# Antibody substitutions against a polymerase nucleotidyl transferase domain-containing protein

The target is a polymerase nucleotidyl transferase domain-containing protein from the Patescibacteria group.

Target sequence: MTKGQINEQMNYWKISGERNWKATERVPKKIEKKITDYIRILRADKLPIREVILFGSYAKGKQREYSDIDLCVISPKFKDPFDAMQYLWVKRADDNTPTIEPVGFSLKDFKEGSALIKEIKRTGVRIM

Starting antibody Fv, numbered sequentially along each chain: VH: QVQLVQSGAEVKKPGASVKVSCKGSGYTFTDYYYHWVRQAPGQRLEWIGEIDAEDGATRYNQKFKGRVTLTVDISASTAYMELSSLRSEDTAVYYCARRYPIRNYFEIWGQGTLVTVSS VL: DVVMTQSPLSLPVTPGEPASISCRSSQSLVFGKGVILLNWYLQKPGQSPQLLIYGVSRRASGVPDRFSGSGSGTDFTLKISRVEAEDVGVYYCMQSRQYPRTFGQGTKVEIK

Here is the predicted structure of the unmutated complex.
């Protein structure tokens, strides 16, 4: 699958509070492995994960050589975005490029929205 | 009212053991880690270890490993710290504190328990 | 172990005047992009410690805005813009970057 085909599949994803659409897409293999390894670390730390969403340049297929991997993690354990961000950054395996740059939200906050959350819903690709 | 209430002061002989309790109330006990911190006279606060009330998983400061055991009794909403082979330098106030799993700080502390070790 | 060093260890102040407490770590407390695992606790006379500041600069619930935290890397500062009588006690910094979690020696703030 080409980058253009991946980008088109990612743009079909719909997260307008109705999580009824399951994006069918292929994330580049190297990026998929980094994301999968990260999710395993979070699960090993007993974080309940409701959803993981890839957004930003990788979701749009516009990544550069050093582009960060923007991930949104949704968990019922996240109460405050600051605490969630600190936790998620602490759980990264390494700082090797491309670096995972996580944000975290509760289910409630993600449903209510913000400018960032609206962008994630508009452009993001559901990983799980 | 959210609070942690610890057991009362203890006087022990060298070589004995002490078990300090920390009862949580006003919240869901199993949602938290329970940390133990002590302060000997004239010394800084010293982290002893932590226990996850959900599954009993522990981590100890290596300085105390082999002498300290952390446990929980979920039905009693109580965390315990047991310190064995006591020495005079173990004389300190022992605190419990709770931490929400995704946080890196102790929001609520117990009142402290003075443990005195003397002949 | 990460060594935390506070200065001064004793800080007599006049009510209404500012106070400043330094905390230095033996290793960087930065964890990724702007994540810094440094907290401040206050132990008032006869009380257990209470959370004052977390994440370097965030005040805990109920903490007055006369308290502020700053710093990065290895050097951190707690400031009290105008000391009040209720602010007396021992101030501790704590790092959560590495196990074991470690505290500074404490800074005793008292009214002169």
């Amino acid at each position: 699958m080409t980058k253009g085909q991946i980008n088109e599949q990612m743009n079909y994803w719909k997260i307008s509070g109705e999580r009824n659409w399951k994006a069918t897409e292929r994330v580049p293999k190297k990026i998929e492995k980094k994301i999968t390894d990260y999710i395993r670390i979070l699960r090993a730390d007993k974080l309940p994960i409701r959803e993981v969403i890839l957004f930003g340049s990788y979701a749009k297929g516009k990544q550069r050589e050093y582009s960060d991997i923007d991930l949104c993690v949704i968990s019922p354990k996240f109460k405050d975005p600051f605490d969630a961000m600190q936790y998620l950054w602490v759980k990264r395996a390494d700082d090797n490029t491309p670096t995972i740059e996580p944000v975290g939200f509760s289910l409630k906050d993600f449903k209510e929205g913000s400018a960032l959350i609206k962008e994630i819903k508009r452009t993001g690709v559901r990983i799980m | 009212q959210v609070q942690l209430v610890q057991s009362g002061a203890e006087v022990k002989k060298p070589g004995a053991s002490v078990k300090v309790s920390c009862k949580g109330s006003g919240y869901t006990f199993t949602d938290y880690y329970y940390h133990w911190v002590r302060q000997a006279p004239g010394q800084r606060l010293e982290w002893i270890g932590e226990i996850d009330a959900e599954d009993g998983a522990t981590r100890y400061n290596q300085k105390f490993k082999g002498r300290v055991t952390l446990t929980v009794d979920i039905s009693a909403s109580t965390a315990y710290m047991e310190l064995s082979s006591l020495r005079s330098e173990d004389t300190a106030v022992y605190y419990c504190a709770r931490r929400y799993p995704i946080r890196n700080y102790f929001e609520i502390w117990g009142q402290g328990t003075l443990v005195t070790v003397s002949s | 172990d990460v060594v935390m060093t506070q200065s001064p260890l004793s800080l007599p102040v006049t009510p209404g005047e500012p106070a400043s407490i330094s905390c230095r770590s033996s290793q960087s407390l930065v964890f990724g992009k702007g994540v810094i695992l440094l907290n401040w606790y206050l132990q008032k006379p006869g009380q257990s410690p209470q959370l004052l500041i977390y994440g370097v600069s965030r005040r805990a619930s109920g903490v007055p805005d006369r308290f502020s935290g700053s710093g990065s890397g290895t050097d951190f500062t707690l400031k009290i813009s105008r000391v009040e009588a209720e602010d007396v006690g021992v101030y501790y910094c704590m790092q959560s970057r590495q196990y074991p979690r470690t505290f500074g020696q404490g800074t005793k703030v008292e009214i002169k």

However plausible, the structures and binding effects described here are computed, not measured.

## 1. What does VL F31L do?

Predicted affinity is higher. Leucine in CDR-L1 rests against target W89 and V90 as phenylalanine does, and a backbone hydrogen bond to target R92 appears. This hydrophobic patch apparently does not need an aromatic partner. The variant becomes the parent sequence.

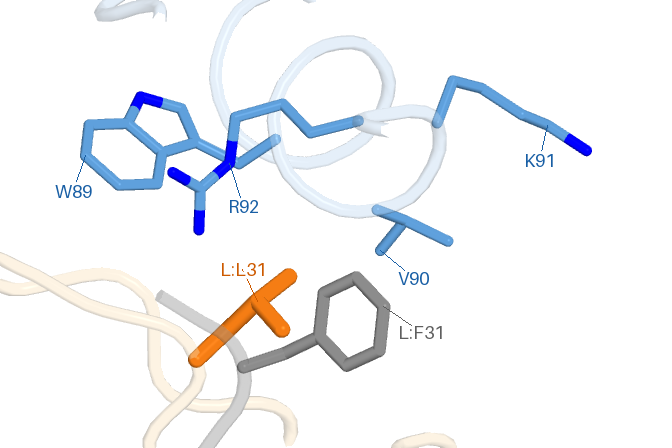
VL F31L near target W89, V90 and R92, with the old side chain gray, the new one orange and target residues blue. The close-ups each come from a single predicted structure, whose polar contacts are dashed; the description keeps to bonds found in a majority of the models.

## 2. How does VH D52P fare?

It is predicted to bind far worse and is dropped. This CDR-H2 aspartate forms a salt bridge with target K46, whereas proline makes no lasting contact. VH D55 also stops packing against that lysine, and VH Y100 loses its hydrogen bond to the target K77 backbone, suggesting that proline distorts the loop as well as removing a charge.

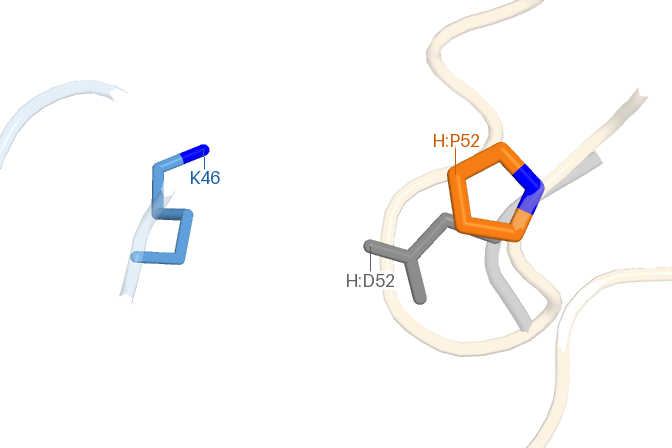
VH D52P beside target K46.

## 3. What happens with VH N104F?

Predicted binding is stronger. The CDR-H3 asparagine only grazes target Q86, while phenylalanine lies across Q86, Y87 and V90 on the target helix. Covering this largely nonpolar surface seems to outweigh the loss of VH Y105 packing against target D83 and of backbone hydrogen bonds from VL L31 and I36 to target R92 and Q86, respectively. The substitution is kept.

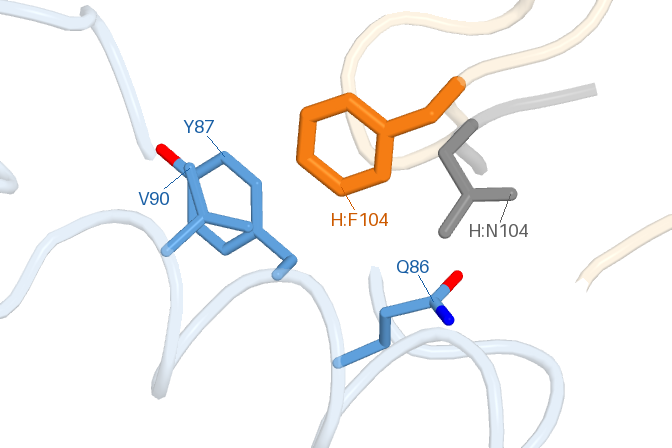
VH N104F with target Q86, Y87 and V90.

## 4. What is the effect of VH F104G?

Predicted affinity is much lower. Glycine has no side chain to cover target Q86, Y87 and V90, and new packing elsewhere, VH Y105 against target D83 and VL K33 against target E101, does not compensate. This supports a role for the ring as an anchor, and the parent sequence keeps it.

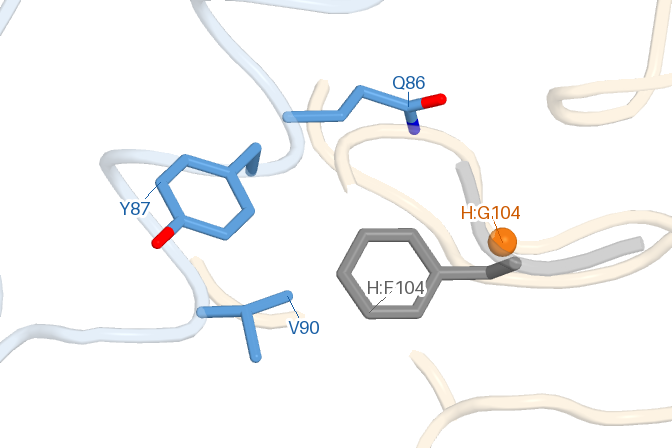
VH F104G with target Q86, Y87 and V90.

## 5. How does VH I102V/R103N compare?

This variant is a better predicted binder and becomes the parent sequence. In CDR-H3, the smaller valine still meets target F78 and Y87 but no longer K77 or D83. Asparagine stays against target D83 without arginine's salt bridge.

Elsewhere, salt bridges form from VH E54 to target K77 and from VL R58 to target D80, and VL K33 settles against target E101. Shorter side chains may let neighboring loops fit more closely, though neither substitution can be credited alone.

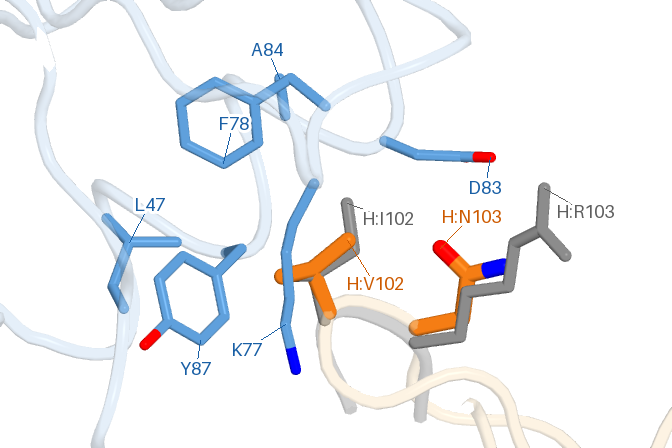
VH I102V/R103N among target K77, F78, D83 and Y87.

## 6. What does VL R58G change?

Predicted binding is weaker, so arginine stays. From CDR-L2, it pairs with the charge of target D80 and leans on target F82. Glycine does neither, which probably explains the decline. VH N103 also loses its packing against target D83.

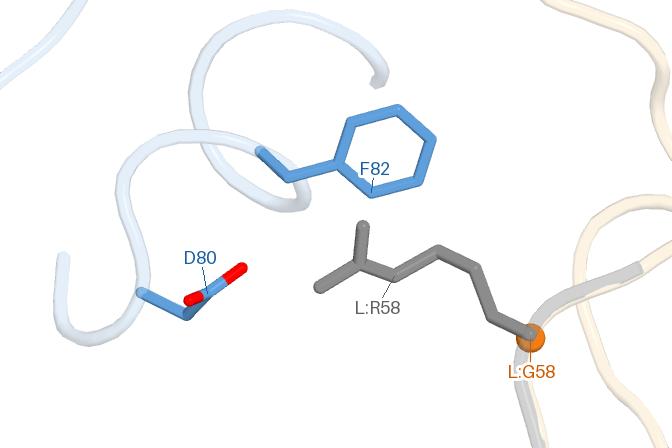
VL R58G beside target D80 and F82.

## 7. What comes of VH F104P/VL V35I?

The pair is predicted to bind far worse and is not kept. Proline reaches target Q86 but not Y87 or V90, while isoleucine in CDR-L1 preserves valine's contacts with target M85, Q86 and W89. Packing shifts elsewhere, and the salt bridge between VH E54 and target K77 disappears. Losing the ring is the likelier cause, although the two effects are not separated here.

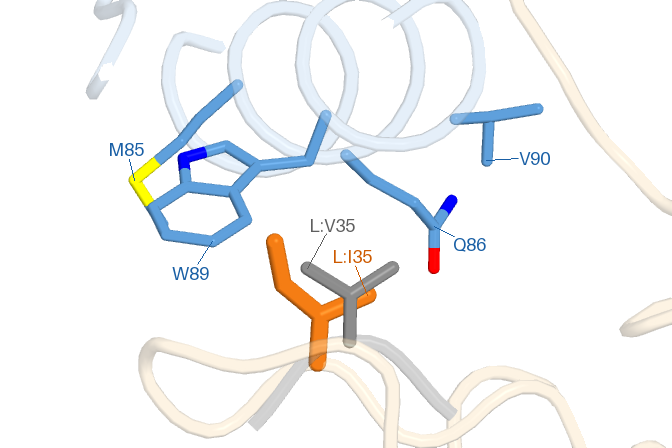
VL V35I with target M85, Q86, W89 and V90.

## 8. How does VH Y105K affect the design?

Predicted affinity is about the same. The hydrogen bond from this CDR-H3 tyrosine to target D83 becomes a salt bridge from lysine. Either polar partner seems to serve, perhaps because the cost of stripping water from the charges offsets their attraction. The parent sequence is unchanged.

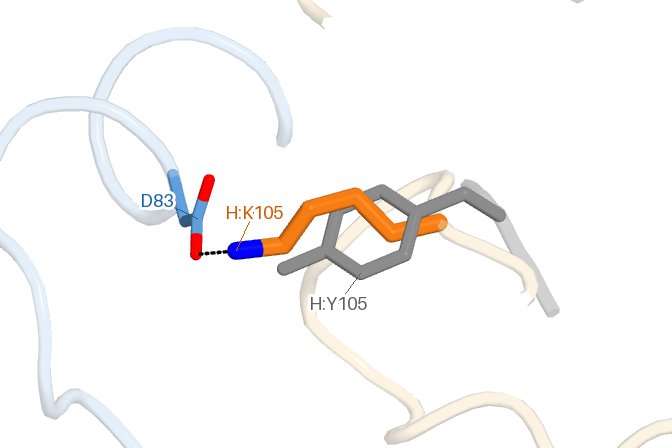
VH Y105K beside target D83.

## 9. What about VH Y100Q/Y105H?

The variant is a far poorer predicted binder. In CDR-H3, Y100 lies against target K77 and K79 and hydrogen-bonds to the K77 backbone, while VH Y105 hydrogen-bonds to target D83. Neither replacement holds a stable contact, possibly because both are shorter than tyrosine. Their shares of the loss are unknown, and both tyrosines stay.

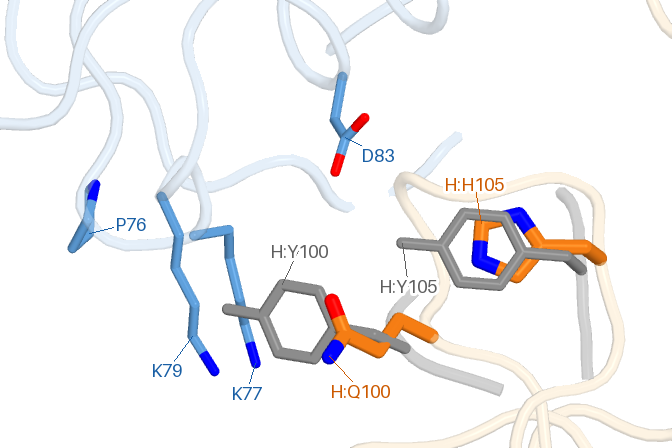
VH Y100Q/Y105H with target K77, K79 and D83.

## 10. What does VL V35M do?

Predicted binding is essentially unchanged. Like valine, methionine touches target M85, Q86 and W89, and nearby VL L31 gains packing against target Q86 and W89. The site appears to accept a longer hydrophobic side chain without rewarding it. The parent sequence retains valine.

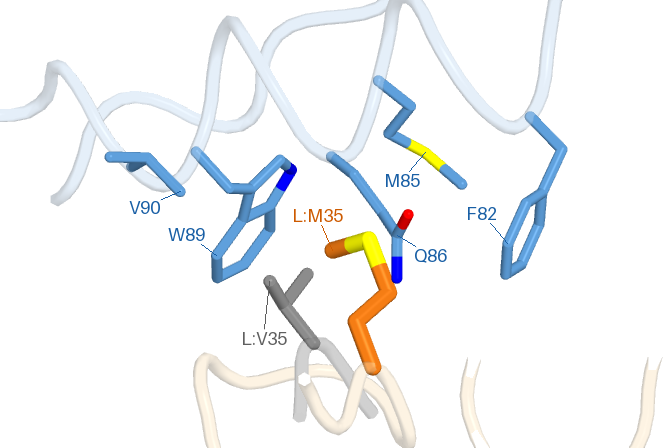
VL V35M near target M85, Q86 and W89.

## 11. How does VH Y100W fare?

It is predicted to bind about as well as the parent sequence, which keeps tyrosine. Tryptophan preserves the packing against target K77 and K79 and the backbone hydrogen bond, suggesting that a large aromatic with a hydrogen-bond donor suits this spot. Target K77 gains contact with VH V102 but loses its salt bridge to VH E54.

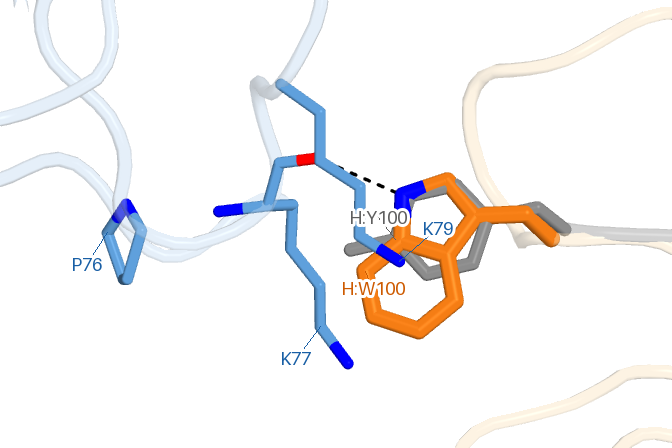
VH Y100W with target P76, K77 and K79.

## 12. What happens with VH V102G/VL R58N?

Predicted affinity is far lower, and the variant is dropped. In the parent sequence, VH V102 sits against target F78 and Y87, and VL R58 engages target D80 and F82. The variant cannot be placed reliably on the target, so its contacts offer no explanation. Weakening both sites at once is a plausible cause.

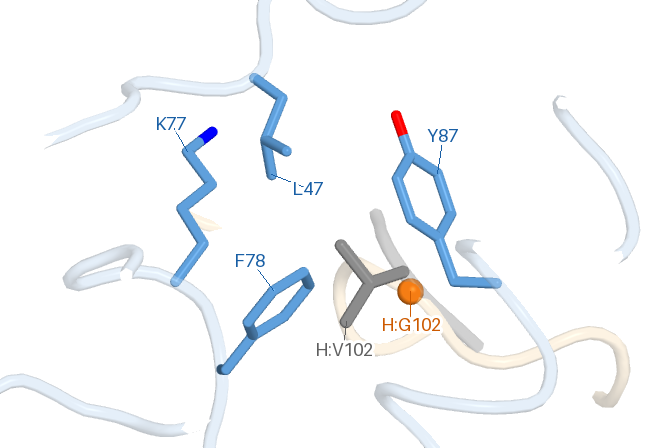
VH V102G, laid onto the parent sequence's pose, near target L47, K77, F78 and Y87.

## 13. How does VL L31Y/R58L compare?

Predicted binding is weaker, and neither substitution is kept. Tyrosine contacts target V90 as leucine does. Leucine at VL 58 still meets target F82 but cannot form the salt bridge with target D80. VL R58G loses that bridge too, making the missing charge a likely cause, though the tyrosine may contribute.

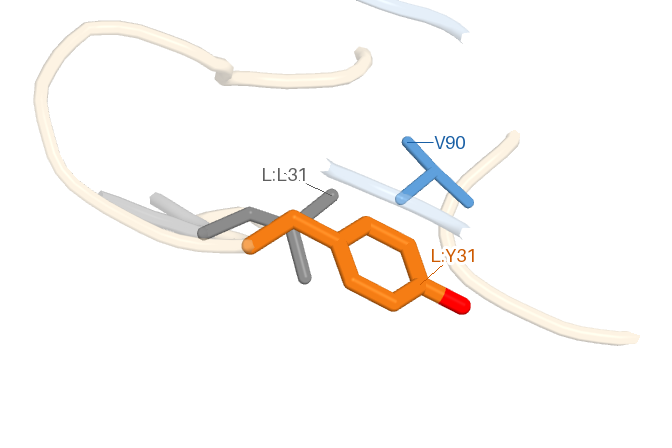
VL L31Y beside target V90.

## 14. What is the effect of VH F104P/VL Y54R?

Predicted affinity stays about level, and the parent sequence is retained. Proline gives up target Y87 and V90 and only brushes Q86. In the VL framework, Y54 scarcely reaches target D83, whereas arginine packs against it and forms salt bridges with target D80 and D83. Amid other contact shifts, these charge pairs may offset the missing ring, but VL Y54R is not tested alone.

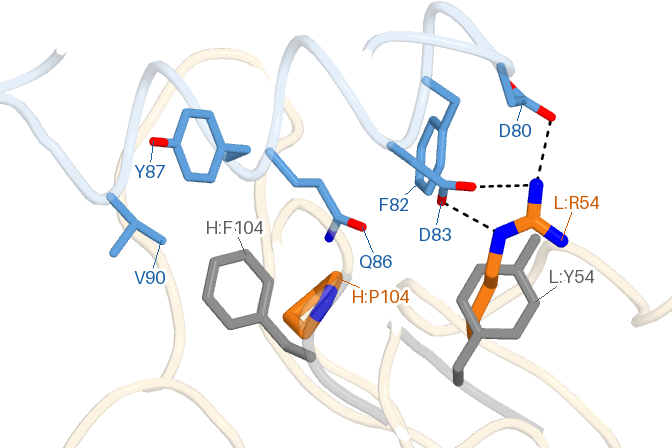
VH F104P/VL Y54R with target D80, D83, Q86, Y87 and V90.

## Which design is best overall?

Variant 5, carrying VH I102V/R103N/N104F and VL F31L, comes out on top and is predicted to bind far better than the starting antibody.

Final sequence: VH: QVQLVQSGAEVKKPGASVKVSCKGSGYTFTDYYYHWVRQAPGQRLEWIGEIDAEDGATRYNQKFKGRVTLTVDISASTAYMELSSLRSEDTAVYYCARRYPVNFYFEIWGQGTLVTVSS VL: DVVMTQSPLSLPVTPGEPASISCRSSQSLVLGKGVILLNWYLQKPGQSPQLLIYGVSRRASGVPDRFSGSGSGTDFTLKISRVEAEDVGVYYCMQSRQYPRTFGQGTKVEIK

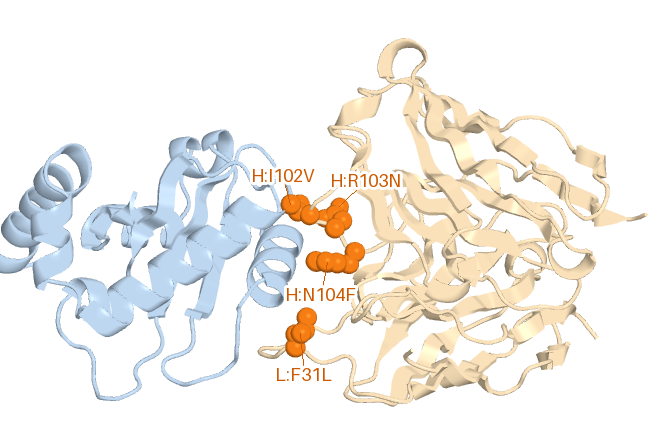
The final complex, with the target pale blue, the binder pale orange and side chains that differ from the start as orange spheres.

## What does this target want from a binder?

The predictions favor hydrophobic cover for the target helix. Phenylalanine at VH 104, spanning target Q86, Y87 and V90, has the clearest support. Aliphatic side chains at VH 102, VL 31 and VL 35 extend that cover, with valine and methionine comparable at VL 35.

Around this patch, they favor complementary charges: acidic VH D52 and D55 for target K46, VH E54 for target K77, basic VL R58 for target D80 and VL K33 for target E101. Tyrosine or tryptophan suits VH 100, against target K77 and K79. Target D83 accepts tyrosine or lysine at VH 105 and does not require arginine at VH 103.

The predictions argue against proline at VH 52, glycine at VH 104 and removing the charge at VL 58. On the weaker evidence of paired substitutions, they also discourage glycine at VH 102, shortening VH Y100 and Y105 together, and proline at VH 104 without compensating contacts.